User: How can an antibody grip a site that mixes greasy side chains with charged groups and backbone atoms in need of hydrogen bonds? The target is a DUF1161 domain-containing protein, and the binder is an antibody Fv.

Target: MFMKKLMLAVGLFAVAGSAFAAKPCEELKAEIDAKIKANGVPAYTLEIVDKGSVTDKKVVGTCDGGTKEIVYQRG

Starting design: VH: EVQLVQSGAEVKKPGSSVKVSCKASGGSSSNRGNSWVRQAPGQGLEWMGVIYPLFEYENYAQKFQGRVTITADESTSTAYMELSSLRSEDTAVYYCARKDLLMDYFDSWGQGTLVTVSS VL: NFMLTQPHSVSESPGKTVTISCTRSSGSIGDSSVQWYQQRPGSAPTTVIYENSKRPSGVPDRFSGSIDSSSNSASLTISGLKTEDEADYYCQSYDYGTVELVFGGGTKLTVL

Structure prediction before any mutation:
Amino acid sequence: MFMKKLMLAVGLFAVAGSAFAAKPCEELKAEIDAKIKANGVPAYTLEIVDKGSVTDKKVVGTCDGGTKEIVYQRG
Amino acid sequence: EVQLVQSGAEVKKPGSSVKVSCKASGGSSSNRGNSWVRQAPGQGLEWMGVIYPLFEYENYAQKFQGRVTITADESTSTAYMELSSLRSEDTAVYYCARKDLLMDYFDSWGQGTLVTVSS
Amino acid sequence: NFMLTQPHSVSESPGKTVTISCTRSSGSIGDSSVQWYQQRPGSAPTTVIYENSKRPSGVPDRFSGSIDSSSNSASLTISGLKTEDEADYYCQSYDYGTVELVFGGGTKLTVL
């Protein structure tokens, strides 16, 4: 219950490079993955990387206190 | 605070197309989607579709599949909805709204654009 | 692939409490979250409830939402009614099978 409520609240502000990136990256990645799948998006990859270390994919989340980010690519 | 500003009212003939713009002031570059919802006079809200530019993904309601195209220009923070093969039943106010992929609600709405389809 | 049914209109006096129902026609109301929107005449809708029972910042706590699996419905409850609450109210859910948002038909609230 508590983790679900906290995840939803942090999830509200986790997009767009939010300073609310206290959420663990694996938890945020799972949430993003579930939402992308539920919206019917075909083949894609999601990957947790150090902030700024990947520049050829789109950043879709920030996590682990802003030290890491999740990158997205179709295909 | 992000505001969504839509293009002005339009009067169209049956069989033509309309393209409505929706500009986000203050810039937006997030997982947020631009959704389009219409409302015929005296009627309820009807979802048309959404674009999530960051995810390179668009989705449309079955009713509008083949007639609606939603696009976005991230450089100008502007989304567009184009509805083709217009009929009188398409007379409505067309709203754009922001929807976060991770949340199931619209957090910003445009002012609406009246599109009147008449001969 | 389901419909959300709302009463066409409801009315109640200032200071009282009103409940607006939203009944799902097939599948379970609990299968996806329910949102509620307020639309005043001539204005765009605004969200008053999301994820069944949560309020966006700035929405008074006299607005509350709930779901009930036994009646397969959601409810918006407005306590301490004010004349400014007079508006149309729409429930909304998501159909994961068709990948579409579904709106209820809307309820006109009159505060007399």
């Amino acid at each position: 219950m508590f983790m679900k409520k906290l995840m939803l609240a942090v999830g509200l502000f986790a997009v767009a490079g939010s300073a609310f990136a206290a959420k663990p990256c694996e938890e945020l990645k799972a949430e993003i993955d579930a939402k992308i799948k539920a919206n019917g998006v075909p083949a894609y990859t999601l990957e947790i990387v150090d902030k700024g270390s990947v520049t050829d994919k789109k950043v879709v989340g920030t996590c682990d206190g802003g030290t890491k980010e999740i990158v997205y690519q179709r295909g | 605070e992000v505001q969504l500003v839509q293009s002005g009212a339009e009067v169209k003939k049956p069989g033509s197309s309309v393209k409505v713009s929706c500009k986000a002031s203050g810039g937006s570059s997030s997982n947020r989607g631009n959704s389009w919802v219409r409302q015929a006079p005296g009627q309820g809200l009807e979802w048309m579709g959404v674009i999530y530019p960051l995810f390179e993904y668009e989705n449309y309601a079955q009713k509008f599949q083949g007639r609606v195209t939603i696009t976005a220009d991230e450089s100008t923070s502007t989304a567009y909805m184009e509805l083709s093969s217009l009929r009188s039943e398409d007379t409505a106010v067309y709203y754009c709204a922001r929807k976060d992929l991770l949340m199931d609600y619209f957090d910003s709405w445009g002012q609406g654009t009246l599109v009147t389809v008449s001969s | 692939n389901f419909m959300l049914t709302q009463p066409h209109s409801v009315s109640e006096s200032p200071g009282k409490t009103v409940t607006i129902s939203c009944t799902r026609s097939s599948g379970s109301i609990g299968d996806s979250s329910v949102q509620w929107y307020q639309q005043r005449p001539g204005s765009a809708p605004t969200t008053v409830i999301y994820e069944n029972s949560k309020r966006p910042s700035g929405v008074p706590d006299r607005f509350s939402g709930s779901i009930d699996s036994s009646s397969n419905s959601a409810s918006l409850t407005i306590s301490g009614l004010k004349t400014e609450d007079e508006a149309d109210y729409y429930c909304q859910s998501y159909d994961y099978g068709t990948v579409e948002l579904v709106f209820g038909g809307g309820t006109k609230l009159t505060v007399l």

Reply: It has to cover the nonpolar surface while giving the polar groups partners. At the start, with each chain numbered sequentially, VH Leu101, Leu102 and Asp104 meet the target helix around Lys35, while VL Tyr96 and Val99 rest on target Ala38 and Asn39. VH residues 54 to 57 reach from that helix and the following loop to the target strands bearing Lys58, Val60, Tyr72 and Arg74. All structures and binding outcomes here are computed, not measured.

User: What does the first trial, VH Asn31 to Tyr with VH Met103 to Gln, do?

Reply: The modelled interface improves, and this becomes the running best. In CDR-H1, Tyr31 trades asparagine's hydrogen bond to the target Val60 backbone for packing against that residue. VH Glu56 also gains a salt bridge to target Lys58. VH position 103 makes no lasting contact either way, though neither mutation can be credited alone.

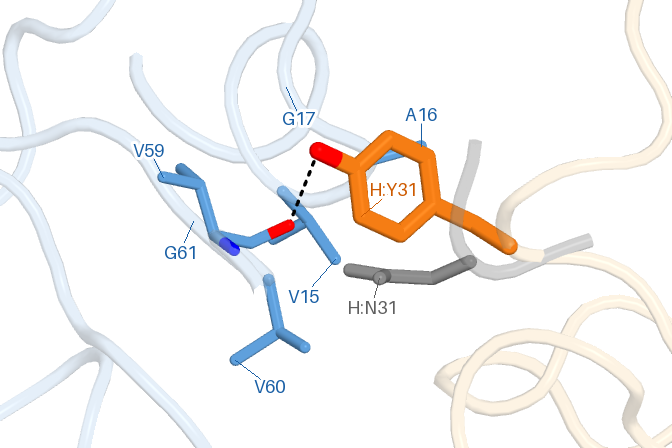
VH Asn31 to Tyr near target Val59, Val60 and Gly61, with the old side chain gray, the new one orange and target residues blue. Dashes in these pictures mark polar contacts in a single prediction; the description keeps to bonds found in a majority of the models.

User: What about VL Tyr94 to Leu, in CDR-L3?

Reply: The calculation disfavors it, so tyrosine stays. Tyrosine lies against target Ala38 and hydrogen bonds to its backbone, whereas leucine has no hydroxyl and only grazes it. New packing between VL Val99 and target Gly40 apparently cannot compensate.

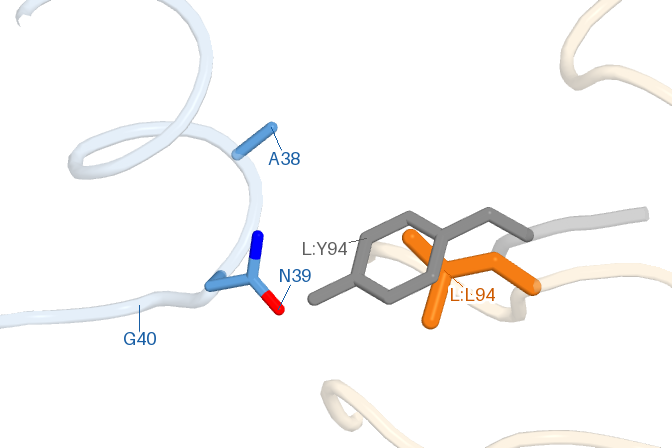
VL Tyr94 to Leu beside target Ala38, Asn39 and Gly40.

User: And VH Ser30 to Arg, in CDR-H1?

Reply: The modelled interface is about as good as before, and the mutation is not kept. Serine has no stable target contact, and arginine merely brushes target Val60, Gly61 and Thr62, none of which offers it an opposite charge.

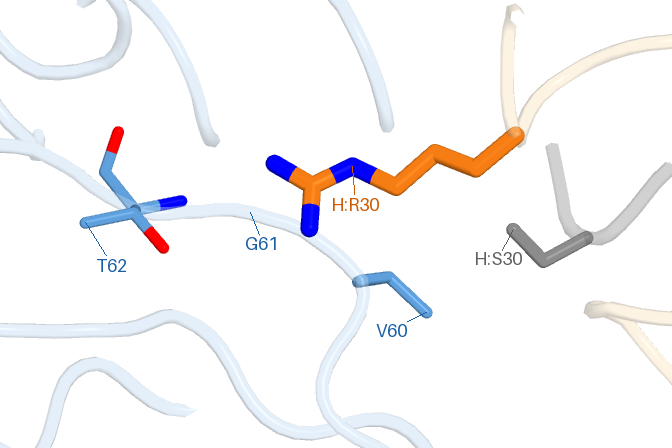
VH Ser30 to Arg near target Val60, Gly61 and Thr62.

User: How does VH Tyr57 to Arg fare with VH Asp104 to Ile?

Reply: The pair is strongly disfavored by the calculation and is dropped. In the running best, Tyr57 of CDR-H2 covers target Asn39, Gly40 and Val41 and hydrogen bonds to the Asn39 backbone, while Asp104 of CDR-H3 forms a salt bridge with target Lys35. The variant cannot be placed reliably, so its contacts are unknown, and either loss could be responsible.

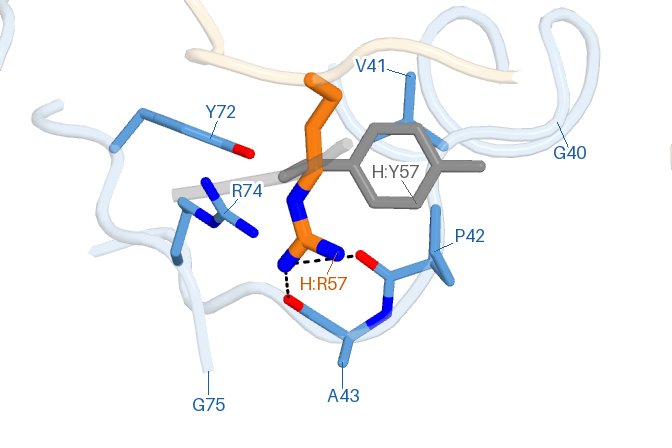
VH Tyr57 to Arg with target Gly40, Val41, Tyr72 and Arg74.

User: What happens with VH Asn59 to Ser and VH Asp104 to Arg?

Reply: The modelled interface deteriorates sharply, and the running best stands. No dependable binding geometry emerges. Asn59, in CDR-H2, only skims target Asn39, whereas Arg104 would put a positive charge where target Lys35 has a negative partner. Repulsion is plausible, but this trial does not isolate it.

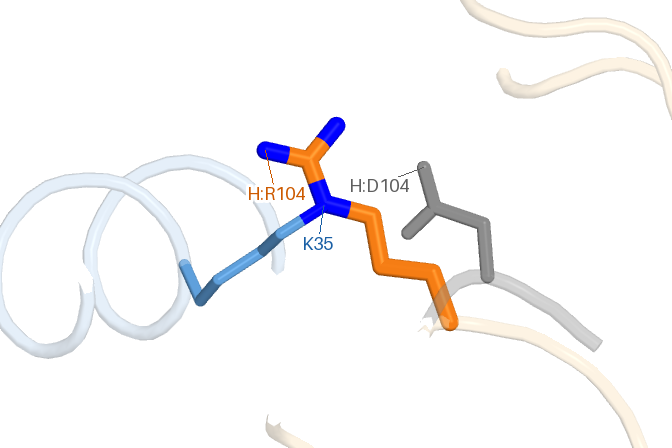
VH Asp104 to Arg beside target Lys35, with the variant laid onto the earlier design's pose.

User: And VH Tyr31 to Ile with VH Tyr52 to Leu?

Reply: The calculation has no real preference, so neither is kept. Ile31 lies against target Val60 as tyrosine does, and Leu52 in CDR-H2 turns a glancing contact with target Asn39 into packing. The binder shifts, however, and VH Leu102 leaves target Lys35, so gain and loss may cancel.

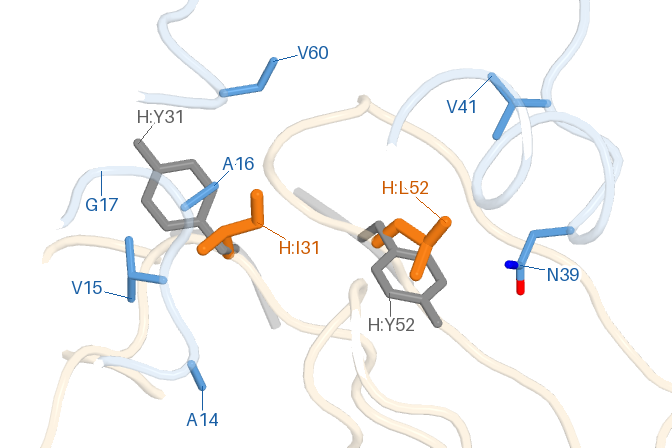
VH Tyr31 to Ile and Tyr52 to Leu with target Asn39, Val41 and Val60.

User: What does VH Lys99 to Ala do in CDR-H3?

Reply: It is disfavored by the calculation, and lysine remains. Lysine just reaches target Asn39, and alanine makes no persistent contact. So small a loss does not explain the result.

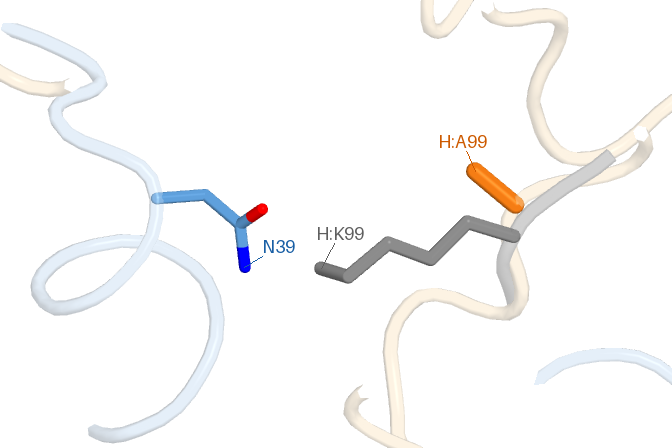
VH Lys99 to Ala near target Asn39.

User: How about VH Tyr31 to Arg with VH Glu56 to Asp?

Reply: The calculation favors the pair, and both enter the running best. Arg31 packs against target Ile32 and Val60 and restores the hydrogen bond to the Val60 backbone. Its long hydrocarbon stem and polar tip seem to combine what tyrosine and asparagine offer separately. In CDR-H2, the shorter Asp56 gives up the packing and salt bridge with target Lys58 but keeps its backbone hydrogen bond to target Arg74. The contacts point toward arginine, though the two effects are not separated.

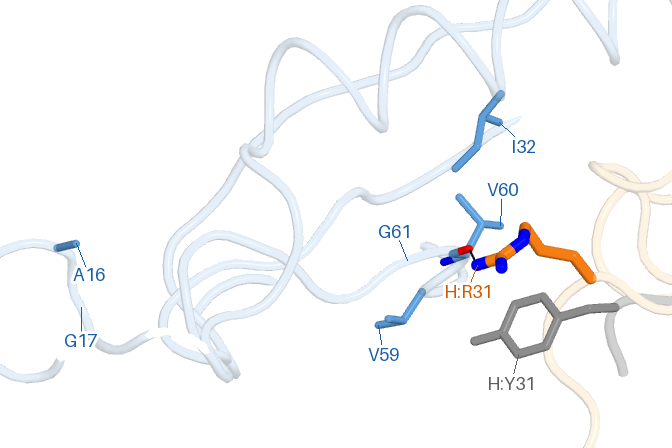
VH Tyr31 to Arg with target Ile32, Val59, Val60 and Gly61.

User: And VH Tyr105 to Phe, in CDR-H3?

Reply: The modelled interface holds level, and tyrosine is retained. Neither ring steadily touches the target, so removing the hydroxyl probably costs little.

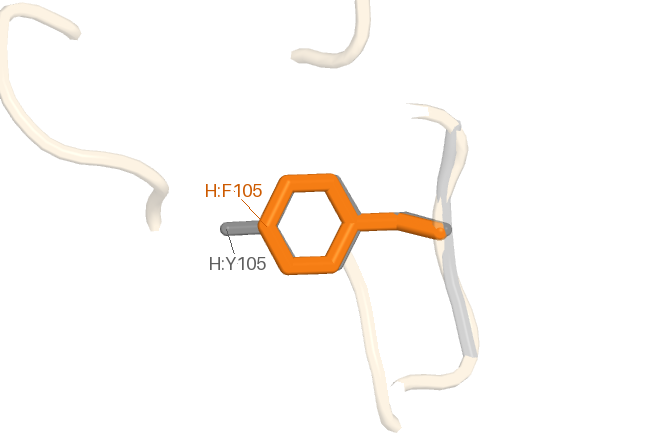
VH Tyr105 to Phe, with the old binder laid onto the new pose and no target residue close enough to draw.

User: What comes of VL Tyr94 to Ile with VL Val99 to Leu?

Reply: The modelled interface deteriorates greatly, and both are discarded. Ile94 loses the hydrogen bond to the target Ala38 backbone, and VH Tyr57 comes away from target Gly40. Leu99 sits against target Asn39 just as valine does. Together with the earlier leucine at VL position 94, this suggests that losing the tyrosine accounts for at least part of the damage.

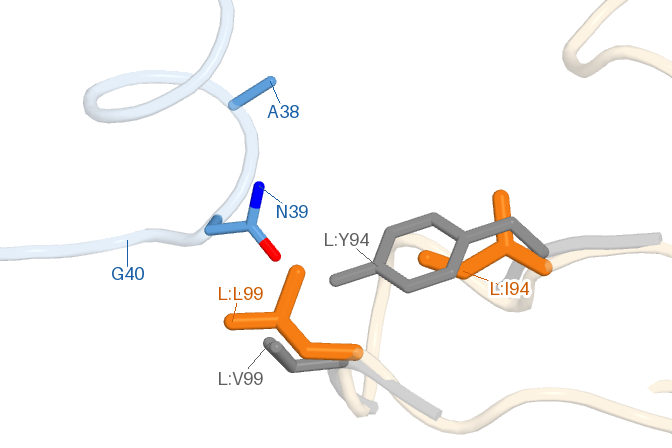
VL Tyr94 to Ile and Val99 to Leu near target Ala38, Asn39 and Gly40, with the old binder laid onto the new pose.

User: What about VH Phe55 to Leu with VH Leu101 to Pro?

Reply: This combination is disfavored by the calculation and is not adopted. In CDR-H2, Leu55 keeps phenylalanine's contacts with target Ile36 and Tyr72 but not Val60. In CDR-H3, Pro101 scarcely reaches target Lys35, against which leucine packs. As the binder shifts, VH Tyr52 gains packing and a hydrogen bond with target Asn39, but VH Arg31 loses its bond to target Val60, and VH Leu102 leaves target Glu31 and Ile32. Proline's constrained backbone may reshape CDR-H3.

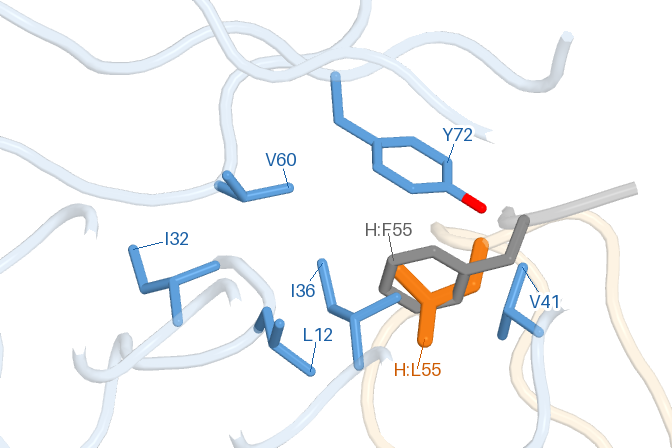
VH Phe55 to Leu among target Ile32, Ile36, Val41, Val60 and Tyr72.

User: And VH Tyr52 to Phe with VH Asp56 to Glu?

Reply: The calculation rates this about equal to the running best, which stays. Phe52 settles against target Asn39, and Glu56 reaches target Lys58 while keeping the backbone bond to target Arg74. The added packing brings no evident predicted benefit.

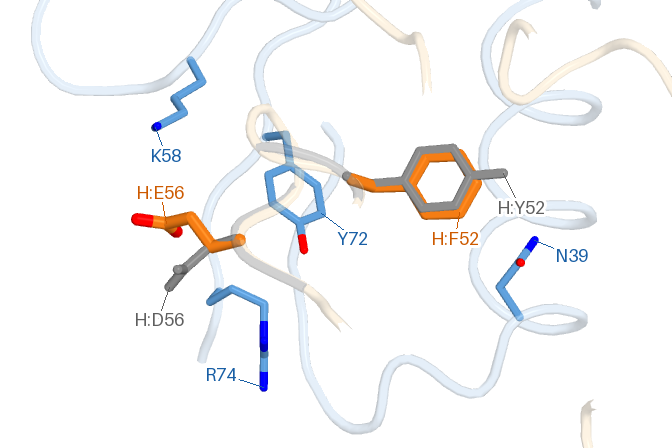
VH Tyr52 to Phe and Asp56 to Glu with target Asn39, Lys58, Tyr72 and Arg74.

User: How does VH Tyr57 to Phe do with VH Leu101 to Glu?

Reply: The calculation heavily disfavors it, and neither is carried forward. With no trustworthy pose, the reasons are inferences. Phe57 lacks the hydroxyl for bonding to the target Asn39 backbone. Glu101 might seem a good match for target Lys35, but it puts a charge where leucine provides nonpolar packing, possibly against lysine's hydrocarbon stem.

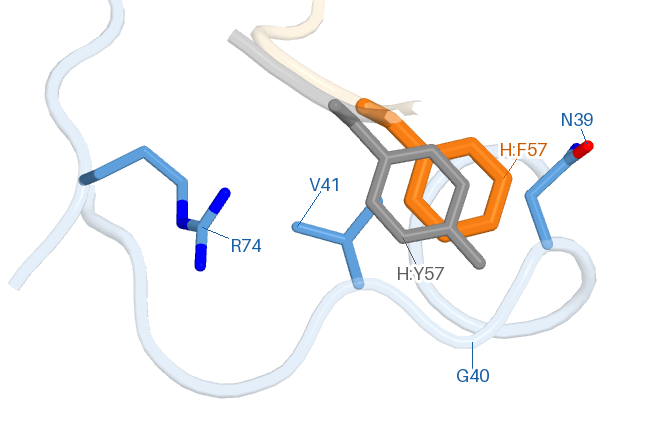
VH Tyr57 to Phe near target Asn39, Gly40 and Val41, with the variant laid onto the earlier design's pose.

User: What does VH Phe55 to Leu do alone?

Reply: The modelled interface improves, making this the running best. Leu55 gives up target Val60 but still packs against target Ile36 and Tyr72 and keeps its backbone hydrogen bond to Tyr72. The binder shifts, so that VH Tyr52 rests on target Asn39 and VH Tyr57 adds a hydrogen bond to the target Gly40 backbone. The smaller side chain may let its neighbors seat better. This also implicates VH Pro101 in the earlier paired result.

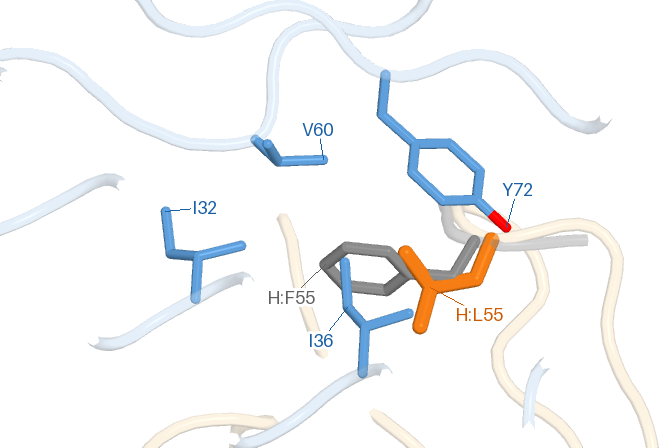
VH Phe55 to Leu with target Ile32, Ile36, Val60 and Tyr72.

User: And VH Ser30 to Phe with VH Asp104 to Trp?

Reply: The modelled interface deteriorates, so both are set aside. Phe30, like serine, finds no steady partner. Trp104 exchanges the salt bridge with target Lys35 for packing against target Ala38 and Asn39. In the shifted pose, VH Pro53 gains a backbone hydrogen bond to target Lys58, but VH Arg31 loses its bond to target Val60, and VH Leu101 and Leu102 part from target Lys35 and Ile32, respectively. Bulk appears a poor substitute for the charge pair.

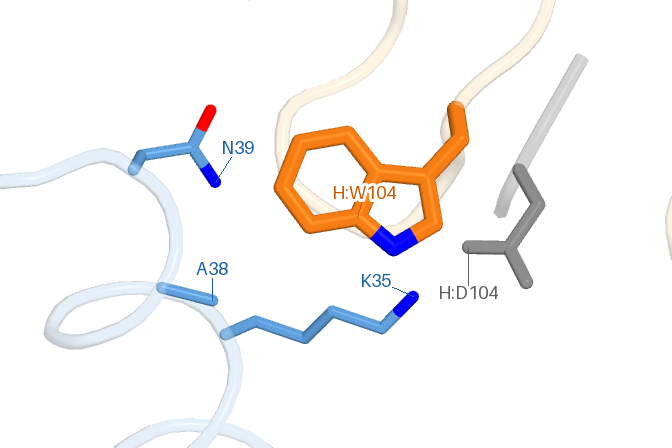
VH Asp104 to Trp beside target Lys35, Ala38 and Asn39.

User: What follows from VH Asp56 to Glu with VH Leu101 to Gln?

Reply: The pair is strongly disfavored by the calculation, leaving the running best unchanged. Glu56 adds packing against target Lys58 and retains its bond to target Arg74. Gln101 leaves target Lys35 and Ile36 for target Phe13. The binder moves, breaking the VH Asp104 salt bridge, the VH Arg31 hydrogen bond and the VH Leu102 contact with target Ile32. Since Glu56 is tolerated in earlier designs, the polar glutamine is the likelier cause.

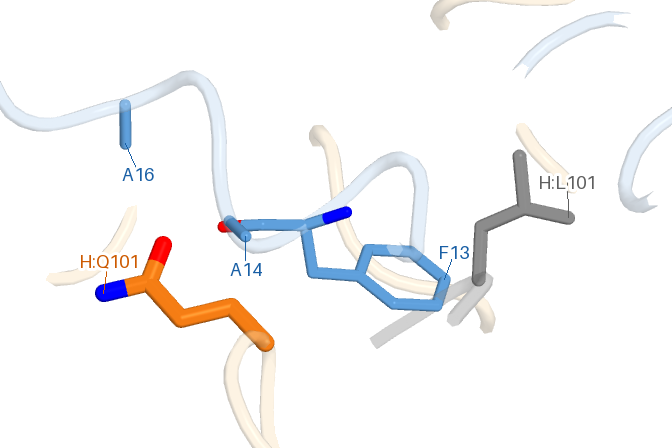
VH Leu101 to Gln near target Phe13, Ala14 and Ala16, with the old binder laid onto the new pose.

User: What about VH Tyr52 to Thr with VH Tyr57 to Thr?

Reply: The modelled interface deteriorates severely, and both tyrosines stay. Thr52 hardly reaches target Asn39. Thr57 loses the packing and backbone bonds at target Asn39 and Gly40, and only grazes target Val41 and Arg74. The pose changes, bringing VH Leu55 and Asn59 to target Asn39 and VH Pro53 to target Lys58, while VH Arg31 loses its bond to target Val60. Threonine is probably too short to replace the rings.

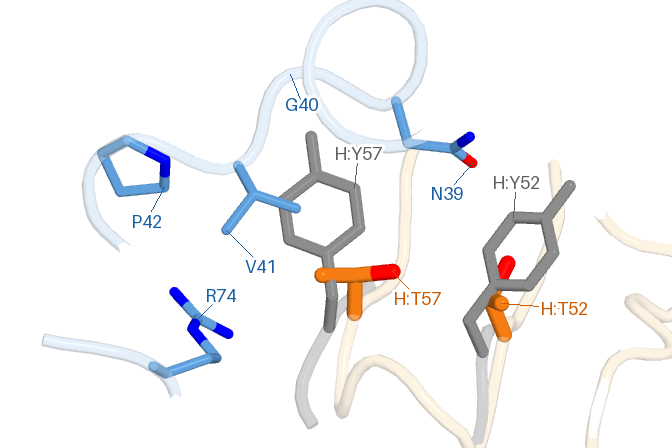
VH Tyr52 to Thr and Tyr57 to Thr with target Asn39, Gly40, Val41 and Arg74.

User: Which design is best overall?

Reply: It carries VH Asn31 to Arg, Phe55 to Leu, Glu56 to Asp and Met103 to Gln, with VL unchanged. The calculation strongly favors it over the start, and its interface is predicted with confidence.

Final design: VH: EVQLVQSGAEVKKPGSSVKVSCKASGGSSSRRGNSWVRQAPGQGLEWMGVIYPLLDYENYAQKFQGRVTITADESTSTAYMELSSLRSEDTAVYYCARKDLLQDYFDSWGQGTLVTVSS VL: NFMLTQPHSVSESPGKTVTISCTRSSGSIGDSSVQWYQQRPGSAPTTVIYENSKRPSGVPDRFSGSIDSSSNSASLTISGLKTEDEADYYCQSYDYGTVELVFGGGTKLTVL

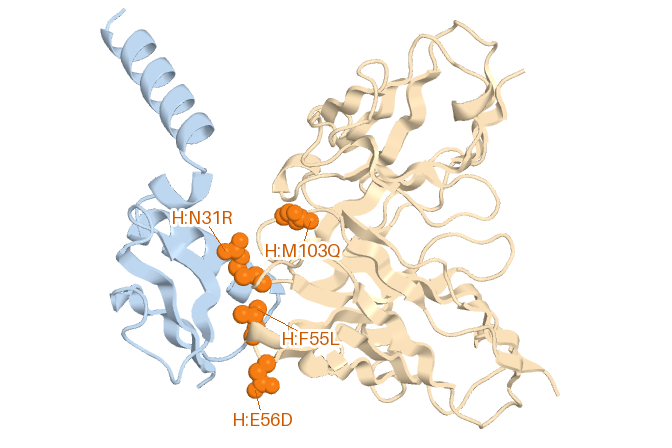
The final complex, with the target pale blue, the binder pale orange and side chains that differ from the start as orange spheres.

User: What does this target want from a binder?

Reply: Along the target helix from Glu31 to Ile36, the predictions favor nonpolar packing by VH Leu101 and Leu102, with VH Asp104 pairing with target Lys35. They also favor side chains that hydrogen bond to the target's backbone: VL Tyr94 to Ala38, VH Tyr57 to Asn39 and Gly40, and VH Arg31 to Val60. Against target Ile36 and Tyr72, leucine is preferred to phenylalanine at VH position 55.

There is more latitude at VH position 56, which accepts either acidic residue, and VH position 52, which tolerates leucine or phenylalanine. The predictions argue against proline or polar residues at VH position 101, losing the acid at VH position 104, trimming VH Lys99 to alanine, and replacing VL Tyr94 or VH Tyr57. The evidence at VH positions 31, 52, 56, 57, 101 and 104 comes from paired mutations, so those individual preferences are less certain.